Ribosome-binding factor A is a small bacterial protein that assists maturation of the small ribosomal subunit. The target here came from an Acidobacteriota bacterium, and its site spanned helices, loops and strands bearing both hydrophobic and charged side chains. All structures and binding effects described below were computed, and none was measured.

Target sequence: MSQRTQRIGDLLRAELSTLVQREMRDPRVALATISEVEVTADLRYARVRVSALGEEPRRLETIAALENARGFLRRELAHRLDLRVTPELRFELDRGPEHSQHISDLLATLGTSEEAEGEGDEE

Starting minibinder, 89 residues: MSEEERREMIEYYRDLVRFMRQHGMDEAARARERVLERAEAGEASIEELKRNLERFLRRLDFKDPRIREILSQVTQNMINMLEQAIEEQ

Computed backbone of the complex, before any changes:
Amino acid sequence: MSQRTQRIGDLLRAELSTLVQREMRDPRVALATISEVEVTADLRYARVRVSALGEEPRRLETIAALENARGFLRRELAHRLDLRVTPELRFELDRGPEHSQHISDLLATLGTSEEAEGEGDEE
Amino acid sequence: MSEEERREMIEYYRDLVRFMRQHGMDEAARARERVLERAEAGEASIEELKRNLERFLRRLDFKDPRIREILSQVTQNMINMLEQAIEEQ
């Protein structure tokens, strides 16, 4: 990763955090933080990792809210950072510390096709 | 604030409380649960919900800096949304 793409990623993270905190009125982002932003080498795409509290359905709603606001956020980033070309935003969940590498490492050790949550059959 | 928006904020409050308990912050969680119960009964205002979160944020001290950062940002987000709702009344 070049110094330029890393610097742009850091700037995007800082401004996205501000925009989510101060400019989005959608309550589905209330439990969200921007963990990391990685920009592709050609500067066309930004992978935005989002930490979101709550159960998986709520966390997916948070992602949906950010995806719905993608155009607004991209325009605001372009304006605030005075960028000639602003990367397209791709949002994905950062699984958080309690859902993060420990769970992924355990699943990888066990072969991972098994659903860890075994579904409750309460139909 | 509409009834639907209020219910959503209560659900987010509950998710924040769950996160606190997952990290052993039982006293902070209990303090939020008390105001949450009153809010569910229609007995707590959105101003009271906001003040409760502000007290938590002021006293926030947690050894894991990543968890502290998440708690700080999420709590501030909820405060901001409640503040906007208060201003619109």

The starting binder, the first baseline, faced the target with helices 1 and 4. They covered the target stretch from Pro27 to Thr33 and reached Gln21, Leu53 and Arg58. Every swap refers to the binder.

## Design 1: F19L/I70L

Binder Phe19 lay against target Leu53 and Glu98, while Ile70 grazed target Thr33, Leu53 and Pro97. The pair of swaps was predicted to impair binding. No reliable pose emerged; a smaller side chain at 19 may have left Leu53 less covered.

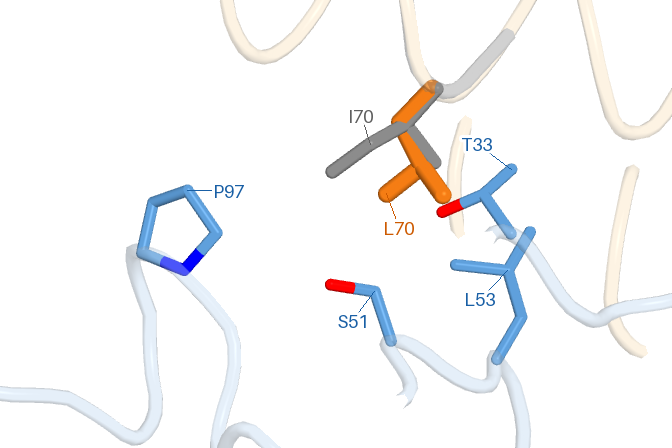
I70L on the earlier pose near target Thr33, Leu53 and Pro97, with the old side chain gray, the new one orange and target residues blue. Throughout, dashed lines are the polar contacts of just the one model drawn; a bond that most other predictions lack is treated as absent in the text.

## Design 2: E88D

Binder Glu88, in helix 4, had no lasting target contact. Shortening it was predicted to be harmless, and the baseline stood. Asp88 likewise stayed clear of the target, although binder Tyr12 lost touch with target Arg28.

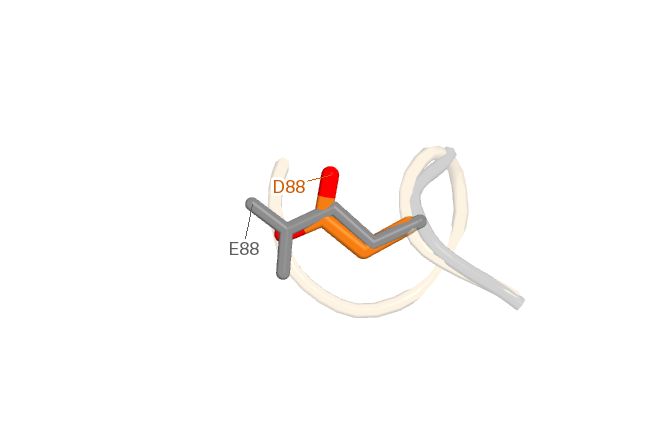
E88D, with the old binder placed on the new pose and no target residue close enough to draw.

## Design 3: H23D/M81F

Binder His23 made no persistent contact, whereas Met81 rested on target Pro27, Val29 and Ala30. Predicted affinity fell sharply. The pose was uncertain, but a rigid ring may have fitted poorly where flexible methionine had been.

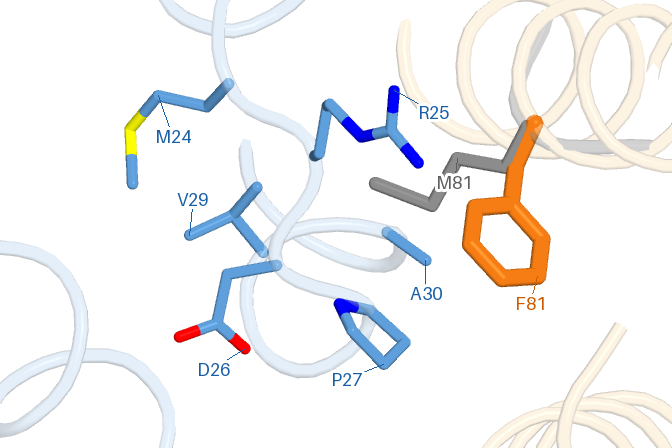
M81F on the earlier pose, near target Pro27, Val29 and Ala30.

## Design 4: E11S/F19W/I70M/M81A

Binder Glu11 formed a salt bridge with target Arg58, Phe19 and Ile70 flanked target Leu53, and Met81 covered target Ala30. This design underperformed in silico and could not be placed reliably. Losing the charge pair and the bulk at 81 plausibly contributed.

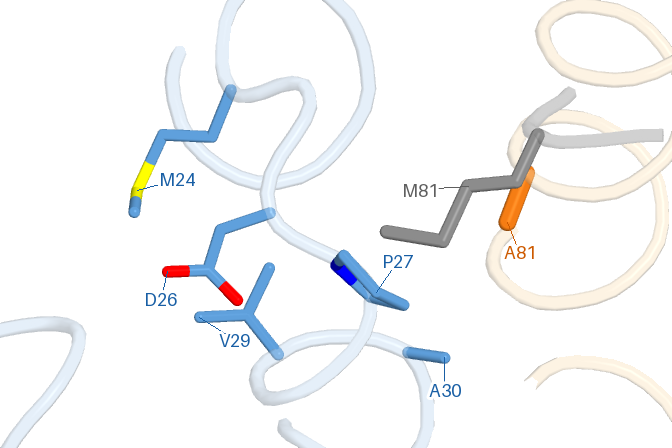
M81A on the earlier pose, near target Pro27, Val29 and Ala30.

## Design 5: Y12S

Binder Tyr12, in helix 1, spread across target Pro27, Arg28, Ala30, Leu31 and Arg58. Serine was predicted to stabilize the complex greatly, and this became the baseline. Ser12 hydrogen-bonded to Arg58 and the Pro27 backbone while still touching Leu31. The pose shifted, and binder Glu8 gained a salt bridge with target Arg28. Despite its broad contact, the tyrosine had probably kept the helix from settling against the target.

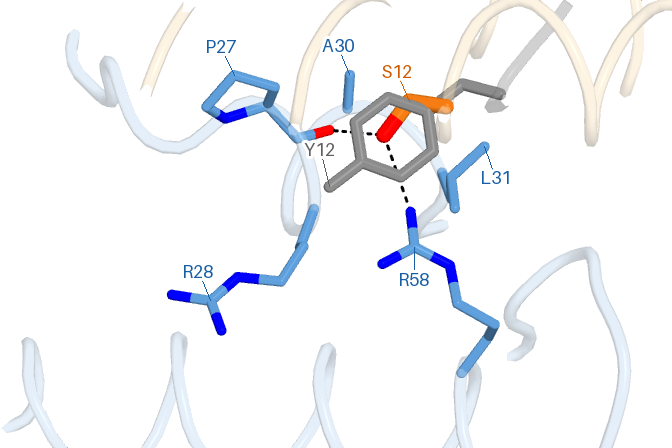
Y12S with target Pro27, Arg28, Ala30, Leu31 and Arg58.

## Design 6: E11M/S12M/I70T/N77R

Binder Glu11 and Ile70 only brushed target Arg58 and Leu53, respectively. Ser12 held its hydrogen bonds, and Asn77 bonded to the backbone of target Ala30 and Ala32. The swaps were predicted to be very harmful. No dependable pose was found, possibly because long side chains had replaced short ones that bonded to the target backbone.

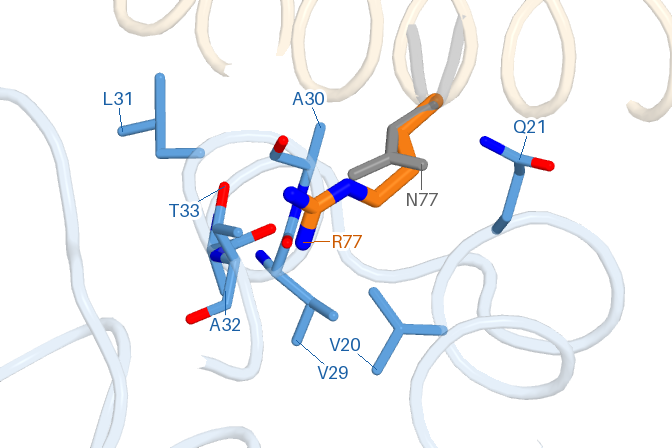
N77R on the earlier pose, near target Gln21, Ala30 and Ala32.

## Design 7: S12Y/M78W/M81R/E88Y

Binder Ser12 bonded to target Pro27 and Arg58, Met78 skimmed target Ala30, Met81 lay along the target loop from Met24 to Asp26, and Glu88 now paired with target Arg25. The combination was predicted to destabilize the complex severely, and its pose was unresolved. Restoring Tyr12 reversed a favorable swap, and Arg81 may have added repulsion from Arg25.

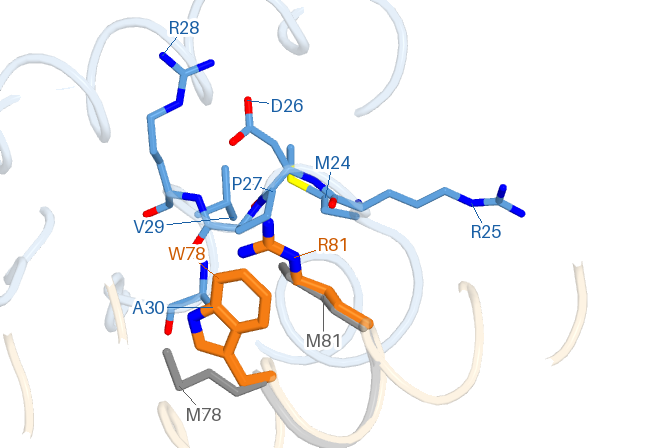
M81R and M78W on the earlier pose, near target Met24, Arg25, Asp26 and Ala30.

## Design 8: E8Y/Q84H

Binder Glu8 formed salt bridges with target Arg28 and Arg58 but sat close to the like-charged target Glu61. Gln84 bonded to the backbone of target Arg22. Predicted affinity rose, giving a new baseline. Tyr8 lay against Pro27 and both arginines and hydrogen-bonded to Glu61, while His84 leaned on target Arg25. In the shifted pose, binder Ser12 lost its backbone bond. Turning a repulsion into a hydrogen bond probably helped, though neither swap was tested alone.

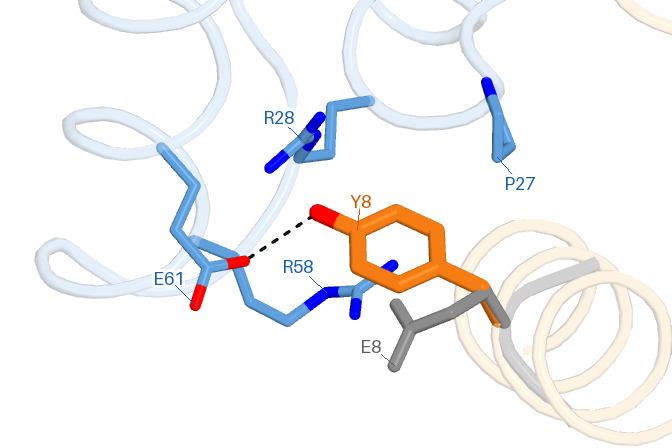
E8Y with target Pro27, Arg28, Arg58 and Glu61, the old binder placed on the new pose.

## Design 9: Y8Q/N52S/R55F/N77F

Binder Tyr8 bonded to target Glu61 and Asn77 to the backbone of target Ala30 and Ala32. Asn52 and Arg55, in helix 3, had no steady target partner. The design underperformed markedly in silico. It docked differently, with Gln8 at target Glu98 and Ser100, and Phe77 at target Leu53, Gly54, His99 and Ile103. Removing hydrogen bonds from both contact helices likely undid the original arrangement.

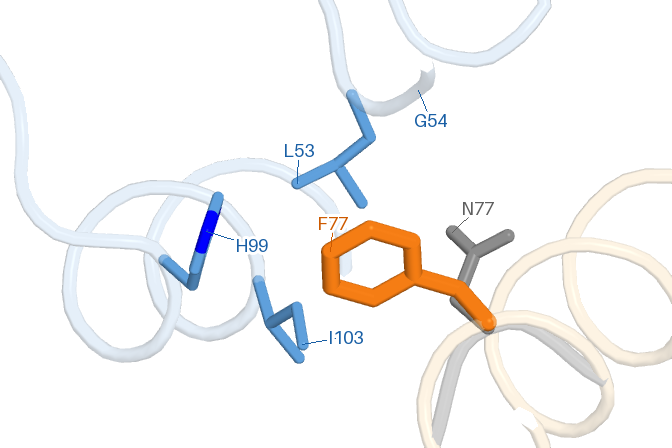
N77F with target Leu53, Gly54, His99 and Ile103, the old binder placed on the new pose.

## Design 10: E11K/A28K/D61S/I70Y

Binder Glu11 lightly touched target Arg58, and Ile70 grazed target Thr33, Ser51 and Leu53. Binder Ala28 and Asp61 lay outside the interface. These swaps were predicted to impair binding. Tyr70 gained bonds to the backbone of target Leu31 and Leu53, but binder Asp15 and Val74 lost contact with those respective leucines. Lys11 also put a positive charge beside Arg58. These costs may have outweighed the new bonds.

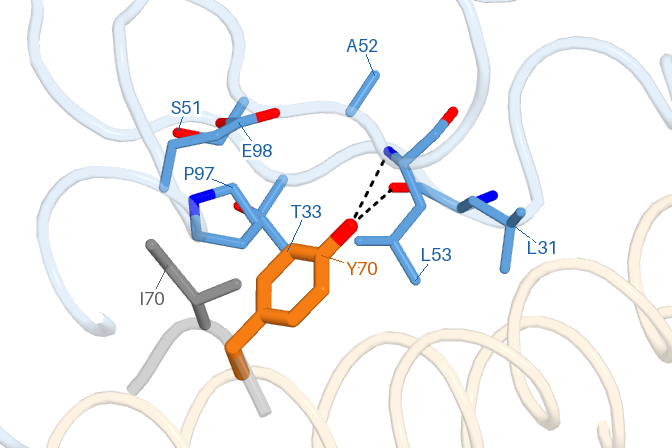
I70Y with target Leu31, Thr33, Leu53 and Pro97.

## Design 11: A28E/N52G

Neither binder Ala28, in helix 2, nor Asn52 engaged the target steadily. Predicted affinity was essentially unchanged, and the baseline was kept. Both replacements also remained outside the interface, which probably explained the tolerance.

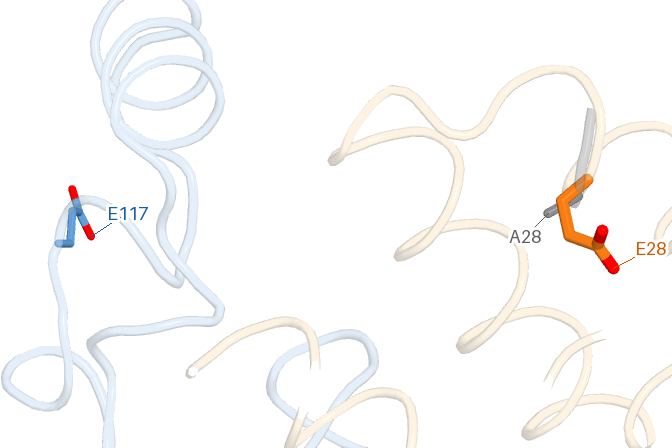
A28E with target Glu117.

## Design 12: Y8I/I70E/M81I/H84R

Binder Tyr8 bonded to target Glu61, Ile70 skimmed target Ser51 and Leu53, Met81 covered target Asp26, Pro27, Val29 and Ala30, and His84 met target Arg25. The set was predicted to destabilize the complex. Ile8 lost Arg58 and Glu61, Ile81 retained only Ala30, and Arg84 brought like charge near Arg25. New bonds from Glu70 to Ser51 and from Arg84 to the target Arg22 backbone apparently did not compensate.

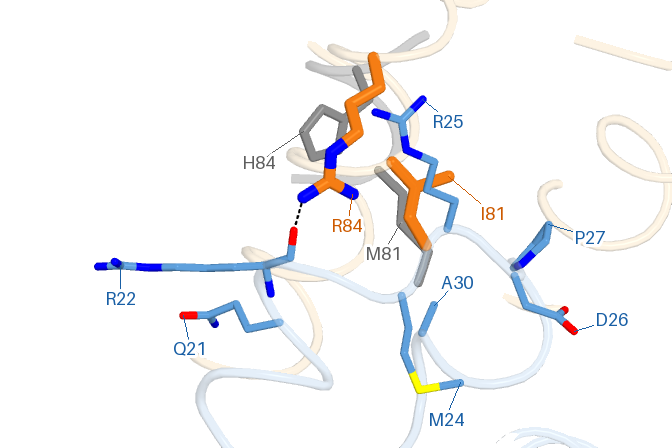
M81I and H84R with target Arg22, Arg25, Pro27 and Ala30.

## Design 13: E5T

Binder Glu5, early in helix 1, rested against target Pro27. Threonine left predicted affinity about level and was not retained. Thr5 kept the contact, suggesting that it required no charge.

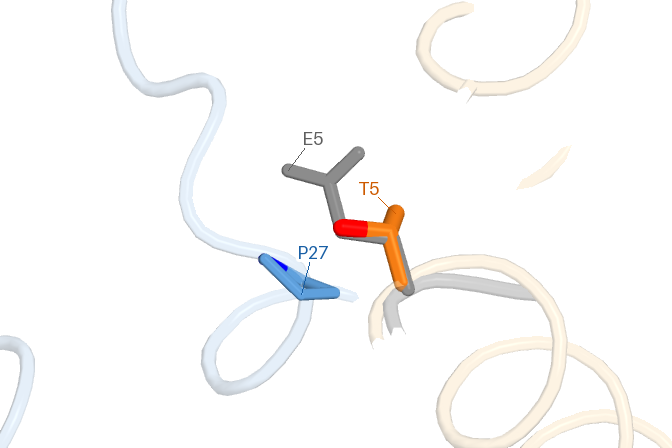
E5T with target Pro27.

## Design 14: E88D

In this baseline, binder Glu88 formed a salt bridge with target Arg25. The swap was predicted to be harmless but was not adopted. Asp88 preserved the bridge, so either acid seemed long enough.

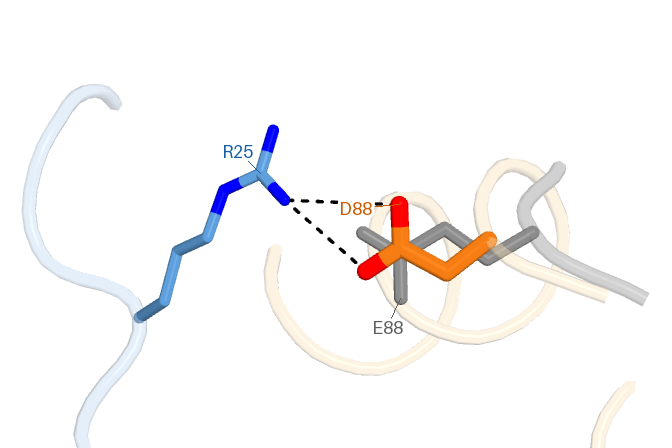
E88D with target Arg25.

## Design 15: D61S

Binder Asp61 sat in a loop without a regular target partner. The design matched the baseline in silico and did not replace it. Ser61 merely brushed Glu117 and Gly118 in the target's tail, probably too lightly to matter.

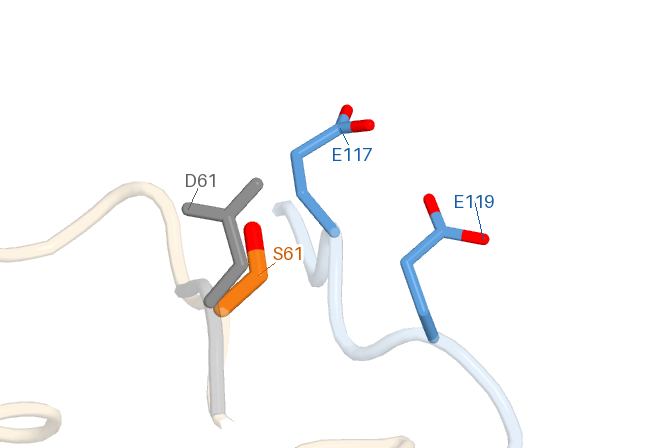
D61S with target Glu117 and Glu119, the old binder placed on the new pose.

## Design 16: E5T/D15E/I70Q/M81I

Binder Glu5 touched target Pro27, and Asp15 met target Leu31 and Gly54 while pairing with Arg58. Ile70 grazed target Thr33, Ser51 and Leu53, and Met81 covered the patch around target Ala30. Together the swaps were predicted to improve binding, and all were kept. Thr5 held Pro27, Gln70 settled against Thr33, and Ile81 touched Pro27 and Ala30. Glu15 gave up the Arg58 salt bridge, which passed to binder Glu11. Binder Asn77 added a bond to the target Val29 backbone, and Tyr8 drew against target Glu61. The gain may have come from this reseating and could not be assigned to one swap.

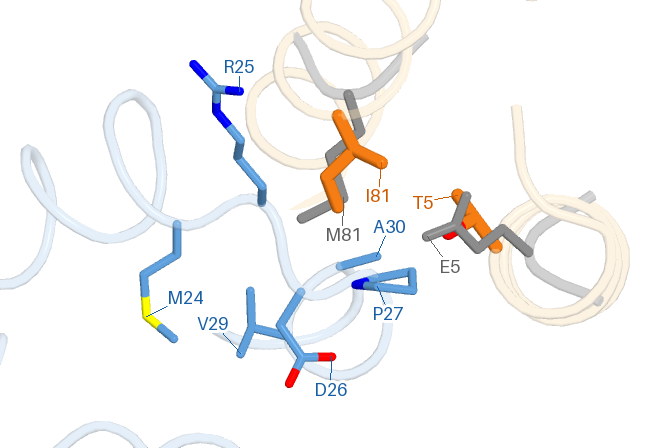
M81I and E5T with target Asp26, Pro27, Val29 and Ala30.

## What the predictions favored

Design 16 was the best overall, carrying E5T/E8Y/Y12S/D15E/I70Q/M81I/Q84H. It far outperformed the starting binder in silico, and its interface was modelled with confidence.

Final sequence: MSEETRRYMIESYRELVRFMRQHGMDEAARARERVLERAEAGEASIEELKRNLERFLRRLDFKDPRIREQLSQVTQNMINILEHAIEEQ

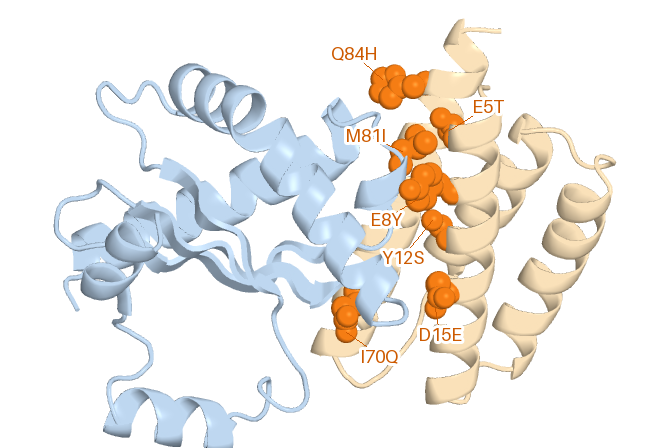
The final complex, with the target pale blue, the binder pale orange and side chains that differ from the start as orange spheres.

On binder helix 1, the predictions most clearly favored a small polar residue at 12, where serine reached target Leu31 and Arg58. They also favored tyrosine at 8, spanning target Pro27, Arg28, Arg58 and Glu61, and an acid at 11 for Arg58. On helix 4, the preferred designs kept Asn77 and Asn80 bonded to the target backbone, with His84 and an acid at 88 facing target Arg25. Hydrophobic contact came from binder Phe19 and Val74 at target Leu53, and from methionine or isoleucine at 81 over target Ala30.

The features to avoid were bulk at binder positions 12 and 77, an aromatic ring or very small side chain at 81, and positive charge near target Arg25 or Arg58. Apart from tyrosine at 12, these warnings came from combined swaps and remained inferences.